The target is a DUF4131 domain-containing protein from Thermodesulfobacteriales: MKKLSLSILFLVLAAGAFWYMKHHGHKAYTVEEVLSQASALNGQRVCVRGTVRKPFSALVAGYFRLEGASGTSLHVITNGAVPQPETKTTVCGTFREAYRLGALSLPVIIVP

The starting binder is an antibody Fv: VH: QVQLVQSGAEVKKPGSSVKVSCKASGGTFRRSAFSWVRQAPGQGLEWMGGINPSNGNTNYAQKFQGRVTITADESTSTAYMELSSLRSEDTAVYYCARGLNKYSNNSFAVWGQGTTVTVSS VL: QSVLTQPPSVSEAPRQRVTISCSGSSSNIGDGYVNWYQQLPGKAPKLLIYYNFKRASGVSDRFSGSKSGTSASLAISGLQSEDEADYYCAALDISLASIVFGGGTQLTVL

Folding the sequences together gives this model.
Amino acid sequence: MKKLSLSILFLVLAAGAFWYMKHHGHKAYTVEEVLSQASALNGQRVCVRGTVRKPFSALVAGYFRLEGASGTSLHVITNGAVPQPETKTTVCGTFREAYRLGALSLPVIIVP
Amino acid sequence: QVQLVQSGAEVKKPGSSVKVSCKASGGTFRRSAFSWVRQAPGQGLEWMGGINPSNGNTNYAQKFQGRVTITADESTSTAYMELSSLRSEDTAVYYCARGLNKYSNNSFAVWGQGTTVTVSS
Amino acid sequence: QSVLTQPPSVSEAPRQRVTISCSGSSSNIGDGYVNWYQQLPGKAPKLLIYYNFKRASGVSDRFSGSKSGTSASLAISGLQSEDEADYYCAALDISLASIVFGGGTQLTVL
Repeated sequence: MKKLSLSILFLVLAAGAFWYMKHHGHKAYTVEEVLSQASALNGQRVCVRGTVRKPFSALVAGYFRLEGASGTSLHVITNGAVPQPETKTTVCGTFREAYRLGALSLPVIIVP
Repeated sequence: QVQLVQSGAEVKKPGSSVKVSCKASGGTFRRSAFSWVRQAPGQGLEWMGGINPSNGNTNYAQKFQGRVTITADESTSTAYMELSSLRSEDTAVYYCARGLNKYSNNSFAVWGQGTTVTVSS
Repeated sequence: QSVLTQPPSVSEAPRQRVTISCSGSSSNIGDGYVNWYQQLPGKAPKLLIYYNFKRASGVSDRFSGSKSGTSASLAISGLQSEDEADYYCAALDISLASIVFGGGTQLTVL
């Protein structure tokens, strides 16, 4: 009785934890999904899939565009290496809708 | 909600300057950047520059660099554009415009009514 | 003249679909984001599309935007007489640190 009840409780909690991670885990967005929800995602960590365009790397910084299926891109800023050009990848970082360039702005992903 | 009201029409002589005002109401002045866009008679839209009122940072189109000054007065919720050394080619309607929201500064969702500036001898 | 190139005019019958093109370069349309504006005669411009494809609030789903390479397109379906206007594309040009506009396209609904 006690052993069976504890086993059932463990299975219920494990199933609940698995369901939560499956439905609330880090889903990879498309570029288009991020931009459609830009205000809601601002300041949040996101994972985004796309094709790498125009990567550039310097000693303390890296940059590339992540292009979605529509041809729309997100700008990605890194502190390190960049992916190979023209490869499909998933990038995770903090989304900032208004990375400032003076009076102008760009939506960006900042990779720590 | 947000409205932009510009100063009235002006007639200027070549070589003089004009300063156009753009008063914002119904929103937080510091949250979005303001831009100035002009349109000569029968012509298209031309971006002149913009300002971020929260820090005073500006961008100017290369064509106007050295002749245009864009400022903001937070206390009156007013942006200004001053264009100097006026020529007949500067005859246009001058619009102020504001970004869509606090994050989309380049997407001009709110426009003033326009200010006609005529430069003639 | 304009940094982005648009056809000067397009025309199409009511209830049909029209496409307005916008051609630029890698530093603007390629790397940046295209906005579309509608300007009715004697009026200030109105934002239709931003981020290449996203409709501004209150804009009919008859308007759609797309981008391919260094070119962008505005499509208007179910054309109505009130769609007669001038249409402008615009983009941030990253190399110029400036907003650049197309020359405008006059739409006539016949």

Residues marked HC or LC belong to the antibody's heavy or light chain, and all others to the target. Numbering runs sequentially along each chain. The site includes a strand and turn from Glu97 to Pro107, a helical patch around Leu35 and Ser36, and strands carrying Arg65 and Thr72 to His75. All structures and binding outcomes here are computed, not measured.

How does a variant with HC Tyr103Asp and LC Ile94Val fare against the starting sequence? The tyrosine lies against Ser39, Asn42, Glu97 and Ala98 and hydrogen-bonds to Asn42 and Ser105, while the isoleucine grazes His75 and Leu106.

Predicted binding is about equal, so the start remains the parent sequence. Aspartate only brushes Ala98, and valine makes no steady contact. The contacts don't explain why so much can go at so little cost.

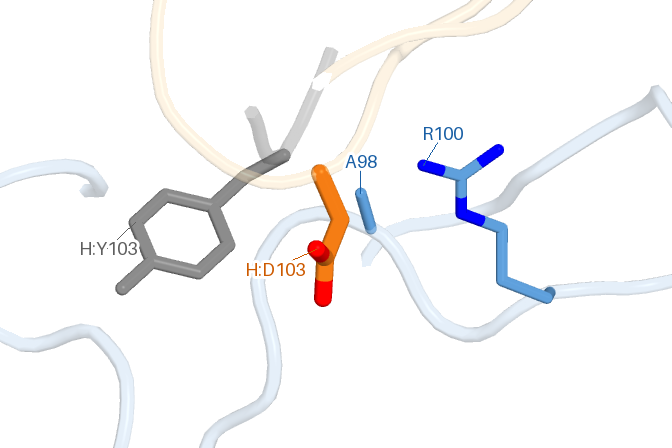
HC Tyr103Asp near Ala98 and Arg100, with the old binder laid onto the new pose, the old side chain gray, the new one orange and target residues blue. Each close-up shows one of several predicted models, with close polar atoms joined by dashes; only those that persist from model to model count as bonds in the text.

Would you expect HC Asn105Leu and LC Leu92Phe to loosen the hold? The asparagine's backbone bonds to Ser105, and the leucine rests on Leu104 and Leu106.

Yes, the predicted hold loosens. The new leucine keeps the backbone bond and meets Arg100 and Leu104, and phenylalanine adds Leu101. Added contact evidently isn't enough, perhaps because the larger groups fit awkwardly.

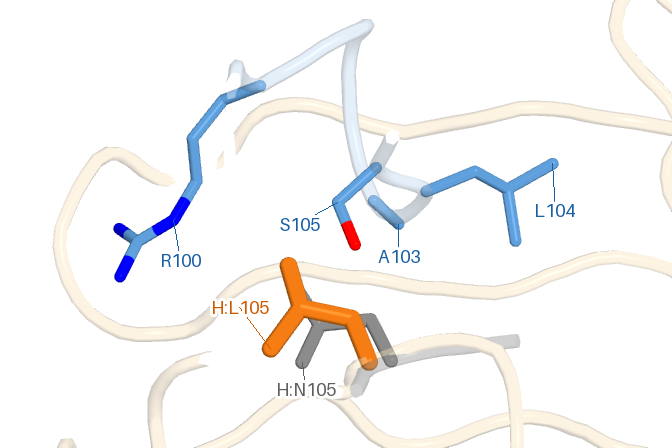
HC Asn105Leu with Arg100, Ala103, Leu104 and Ser105.

With HC Gly50Tyr and LC Asp31Asn, would you call the binder stronger or weaker? The glycine skims Ala103, while the aspartate forms a salt bridge with Arg65 and a backbone bond to His75.

It is predicted to be much weaker. Neutral asparagine keeps the backbone bond but loses the salt bridge. Tyrosine gains nothing, and HC Asn57 and HC Asn59 lose their contacts with the Gly102 to Leu104 turn. Lost charge, crowding or both could be responsible.

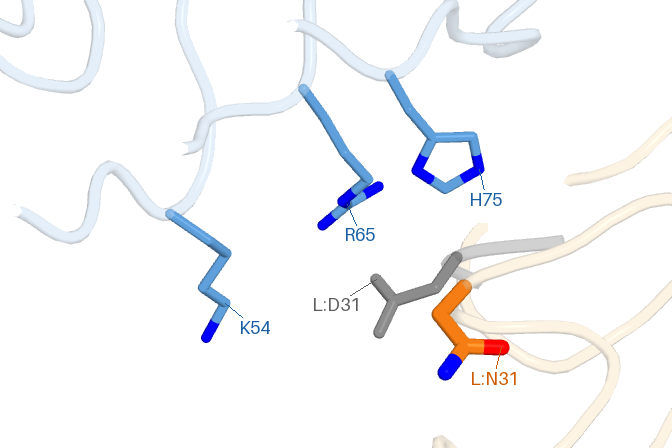
LC Asp31Asn with the target's Lys54, Arg65 and His75.

Do HC Ala33Val and LC Lys54Leu compromise binding? The alanine hardly reaches Ala103, and the lysine lies against Ser36, bonding to its backbone.

No, predicted binding improves, and this variant becomes the parent sequence. Valine settles against Ala103, and leucine gives up the hydrogen bond but covers Leu35 as well as Ser36. Both put nonpolar carbon against nonpolar neighbors, so either may supply the gain.

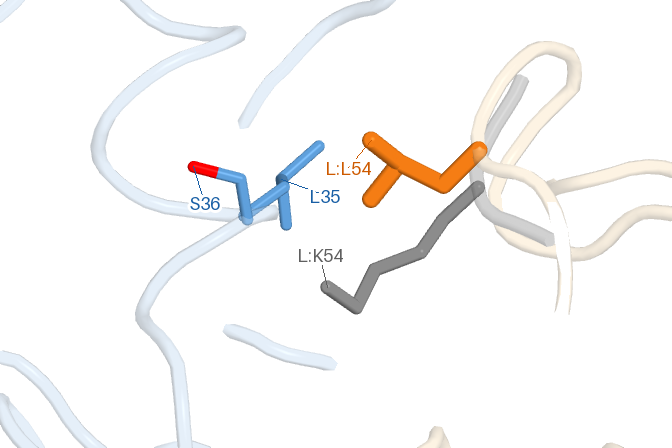
LC Lys54Leu with Leu35 and Ser36.

Could LC Tyr51Arg and LC Leu54Met tighten the hold? The tyrosine sits against Leu35 and Pro107, and the leucine against Leu35 and Ser36.

No, the modelled hold is far looser. Arginine forms a salt bridge with Glu97, but neither new residue keeps contact with Leu35. An exposed ion pair is probably poor compensation for uncovering a hydrophobic patch.

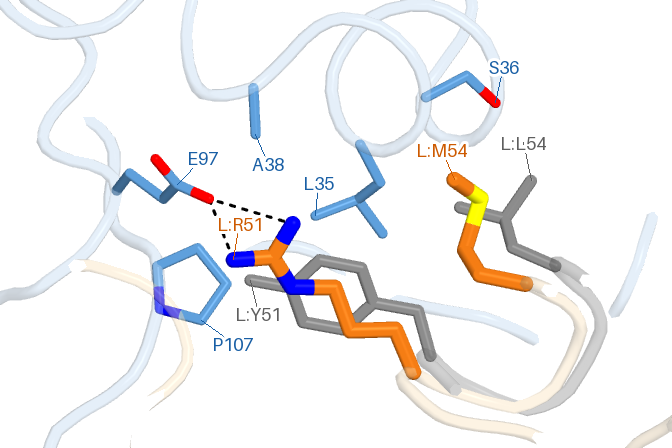
LC Tyr51Arg and LC Leu54Met with Leu35, Ser36, Ala38, Glu97 and Pro107.

How do HC Ser54Phe and LC Ser98Tyr compare with the parent sequence? The first serine has no steady target contact, and the second only brushes Leu104.

They are predicted to fare about equally, and the parent sequence stays. The rings merely graze Arg100 and Leu104, respectively, and probably bury too little surface to matter.

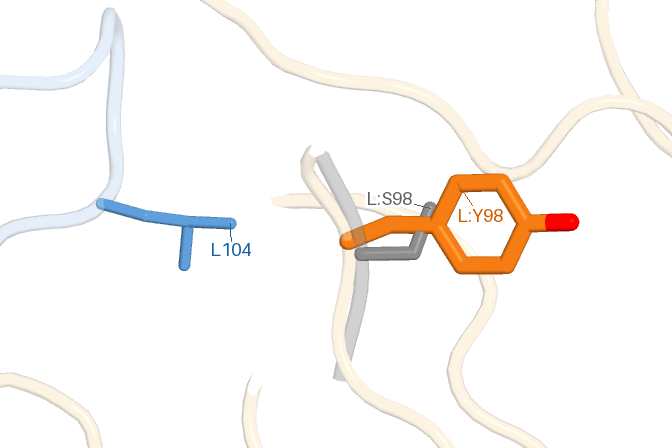
LC Ser98Tyr beside Leu104.

Should we expect LC Tyr33Asp and LC Leu92Thr to loosen the grip? The tyrosine touches Thr72, Ser73, His75, Leu106 and Pro107 and bonds to the Ser73 backbone. The leucine leans on Leu104.

Yes, the predicted grip loosens sharply. Aspartate scarcely reaches Ser73 and Pro107, and threonine only skims Leu104 and Leu106. These smaller polar residues likely leave hydrophobic surface unfilled.

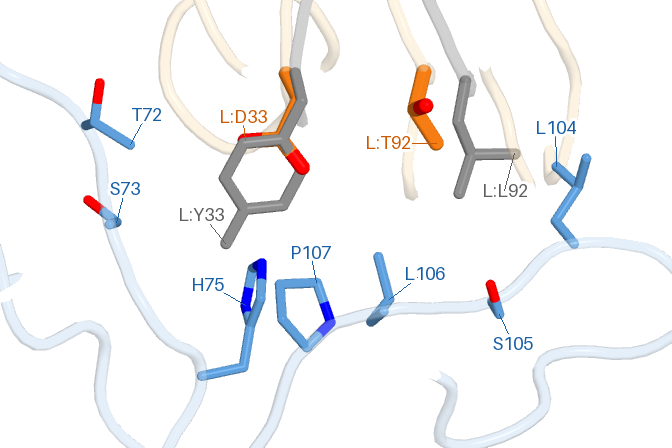
LC Tyr33Asp and LC Leu92Thr with Thr72, Ser73, His75 and Leu104 to Pro107.

Would HC Asn59Phe and LC Asn52His make a stronger or weaker binder? HC Asn59 bonds to the Ala103 backbone and touches Leu104, while LC Asn52 bonds to Thr72.

The prediction is a much weaker one. The rings still touch Ala103 and Thr72, but both hydrogen bonds vanish, and neighboring HC contacts with Gly102 and Ala103 go too. Bulk may be a poor replacement for compact polar groups here.

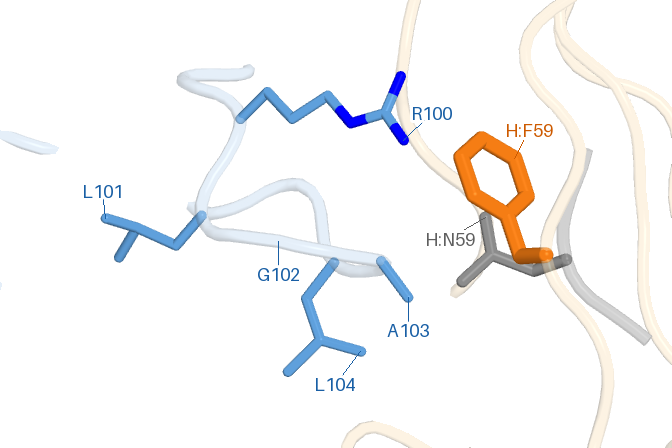
HC Asn59Phe with Arg100 to Leu104.

Does pairing HC Ser54Asn with LC Asn52Arg compromise binding? The serine has no lasting contact, and the asparagine hydrogen-bonds to Thr72.

Yes, predicted binding falls steeply, and the complex cannot be modelled reliably enough to read its contacts. Since HC position 54 tolerated phenylalanine, the long, positive arginine is the likelier cause, though it is not tested alone.

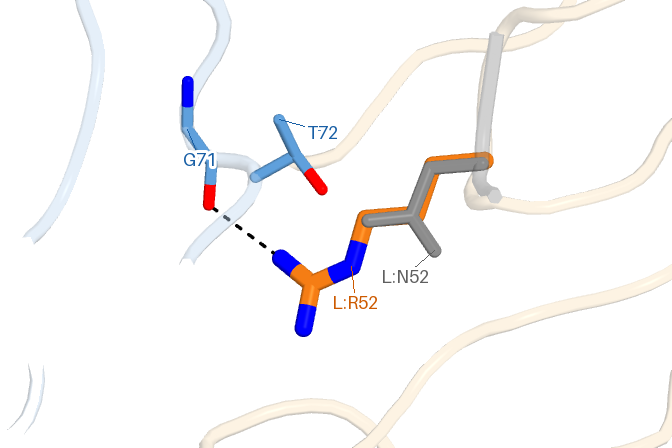
LC Asn52Arg with Gly71 and Thr72.

Could HC Pro53Ala and LC Asn52Asp give a tighter hold? The proline makes no steady target contact, while the asparagine has its bond to Thr72.

Yes, the computed hold is tighter, and both substitutions enter the parent sequence. Aspartate keeps the bond and nestles against Thr72, plausibly because a carboxylate of asparagine's size is a good partner for a hydroxyl. Alanine stays off the target but could help by changing its loop's flexibility.

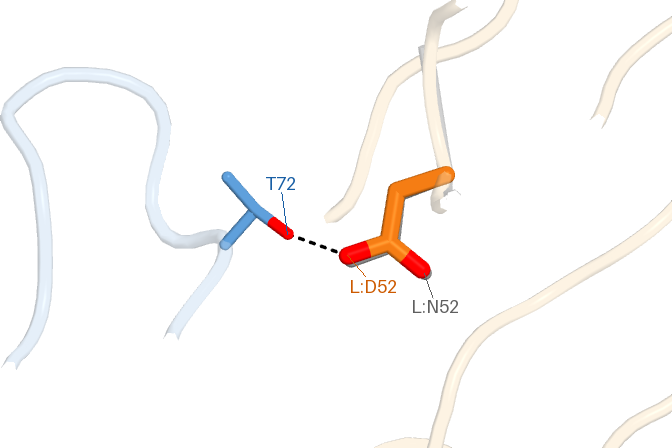
LC Asn52Asp beside Thr72.

How does the variant with HC Asn52Asp and HC Asn57Ala fare? HC Asn52 lightly touches Arg100, Gly102 and Ala103, and HC Asn57 rests on Gly102.

Its predicted binding is about the same, so it isn't carried forward. Aspartate gains a salt bridge with Arg100, and alanine still meets Gly102. The cost of stripping water from the charges may cancel their attraction.

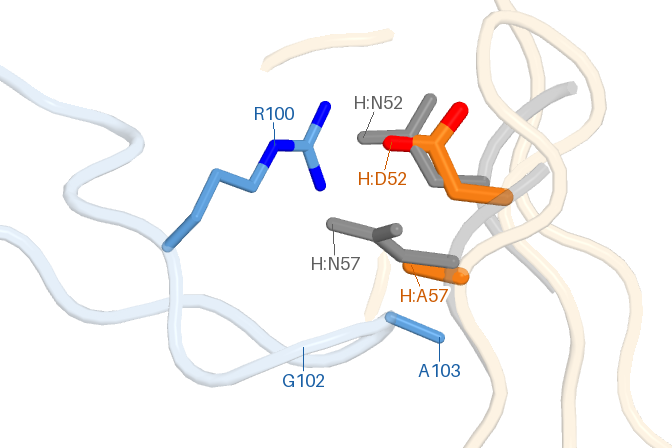
HC Asn52Asp and HC Asn57Ala with Arg100, Gly102 and Ala103.

Would you expect HC Asn59Phe with LC Tyr33Lys to loosen the hold? The asparagine bonds to the Ala103 backbone and touches Leu104. The tyrosine bonds to Ser73 and contacts Leu35, Leu106 and Pro107.

Yes, the modelled hold is far looser. Phenylalanine again loses the bond and Leu104. Lysine keeps Ser73 and Leu35 but lets go of Leu106 and Pro107, suggesting that a flexible chain cannot stand in for the ring. Either substitution could be at fault.

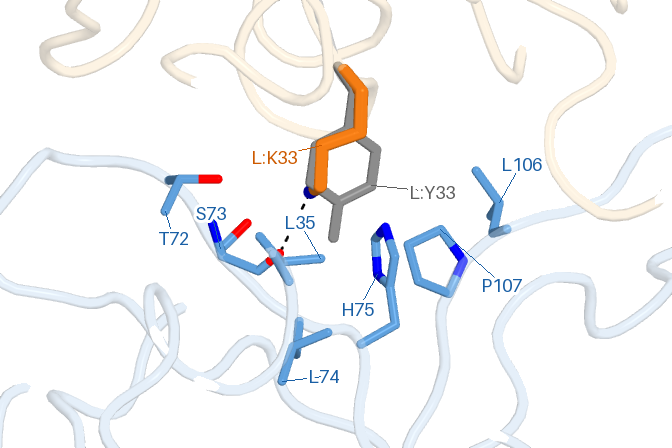
LC Tyr33Lys with Leu35, Thr72 to His75, Leu106 and Pro107.

Is the binder stronger or weaker with LC Leu92Arg and LC Ile94Tyr? The leucine lies against Leu104 and Leu106, and the isoleucine against Leu106.

It is predicted to be far weaker. Arginine finds no steady partner, tyrosine meets Leu104 instead of Leu106, and HC Asn59 loses its bond to Ala103. A charge is probably unwelcome beside these leucines, and the added bulk may shift the turn.

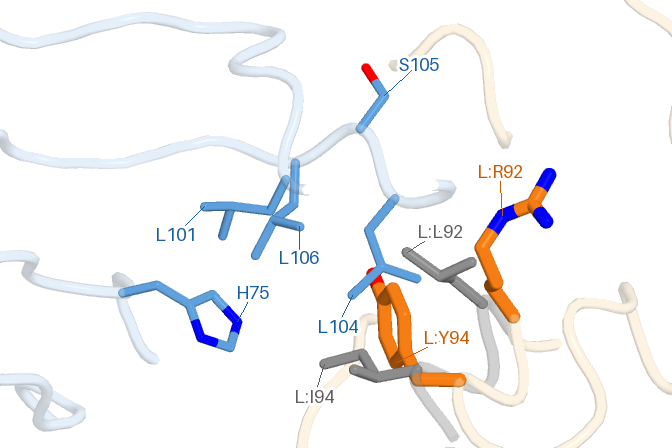
LC Leu92Arg and LC Ile94Tyr with His75, Leu101 and Leu104 to Leu106.

Do HC Ser104Asn and LC Ala97Ile compromise binding? The serine just brushes Glu97, and the alanine just brushes Leu104.

No, this is a predicted improvement and becomes the parent sequence. Isoleucine reaches Leu101, a plausible hydrophobic gain. Asparagine only grazes Glu97 and Ser105, but nearby HC Lys102 and HC Tyr103 pick up bonds to Arg100 and Asn42, so either substitution may contribute.

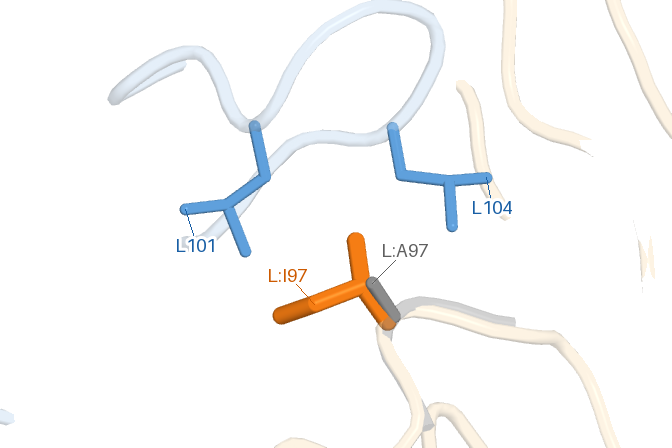
LC Ala97Ile with Leu101 and Leu104.

Could HC Asn106Leu and LC Tyr33Ser tighten the grip? The asparagine touches Leu104 and bonds to the Ser105 backbone. The tyrosine bonds to Ser73 and covers Leu106 and Pro107.

No, the predicted grip is much looser. Leucine stays against Leu104 and Ser105 but cannot make the side-chain bond, and serine has no steady contact. Losing either anchor could account for it.

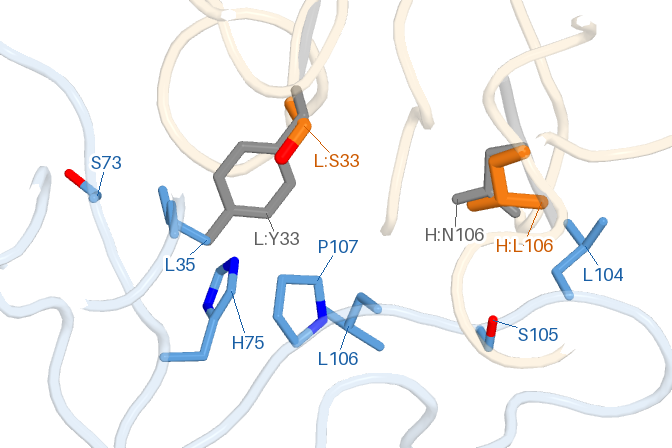
LC Tyr33Ser and HC Asn106Leu with Leu35, Ser73, His75 and Leu104 to Pro107.

The best design overall carries HC Ala33Val, HC Pro53Ala, HC Ser104Asn, LC Asn52Asp, LC Lys54Leu and LC Ala97Ile. It is predicted to bind far better than the start, with a confidently modelled interface: VH: QVQLVQSGAEVKKPGSSVKVSCKASGGTFRRSVFSWVRQAPGQGLEWMGGINASNGNTNYAQKFQGRVTITADESTSTAYMELSSLRSEDTAVYYCARGLNKYNNNSFAVWGQGTTVTVSS VL: QSVLTQPPSVSEAPRQRVTISCSGSSSNIGDGYVNWYQQLPGKAPKLLIYYDFLRASGVSDRFSGSKSGTSASLAISGLQSEDEADYYCAALDISLISIVFGGGTQLTVL

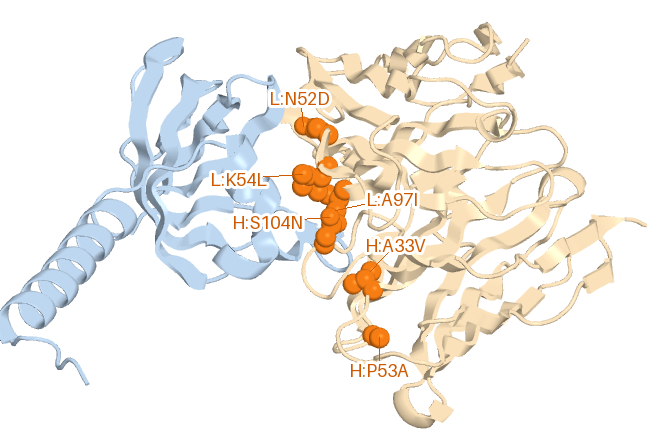
The final complex, with the target pale blue, the binder pale orange and side chains that differ from the start as orange spheres.

So what does this target want? Because substitutions came in pairs, individual roles are inferred, but the predictions favor branched nonpolar side chains against its hydrophobic spots: HC Val33 at Ala103, LC Leu54 at Leu35, LC Ile97 at Leu101 and LC Leu92 at Leu104. They favor tyrosines at LC positions 33 and 51, around Leu35, Leu106 and Pro107. Compact polar residues supply the anchors, with HC Asn59 and HC Asn106 bonding to the target backbone, LC Asp52 to Thr72, and LC Asp31 pairing with Arg65.

The predictions argue against replacing LC Tyr33, putting bulk at HC position 59 or LC position 52, and trading hydrophobic contact for charge. Rings at the rim and extra salt bridges bring no predicted gain in the variants tried.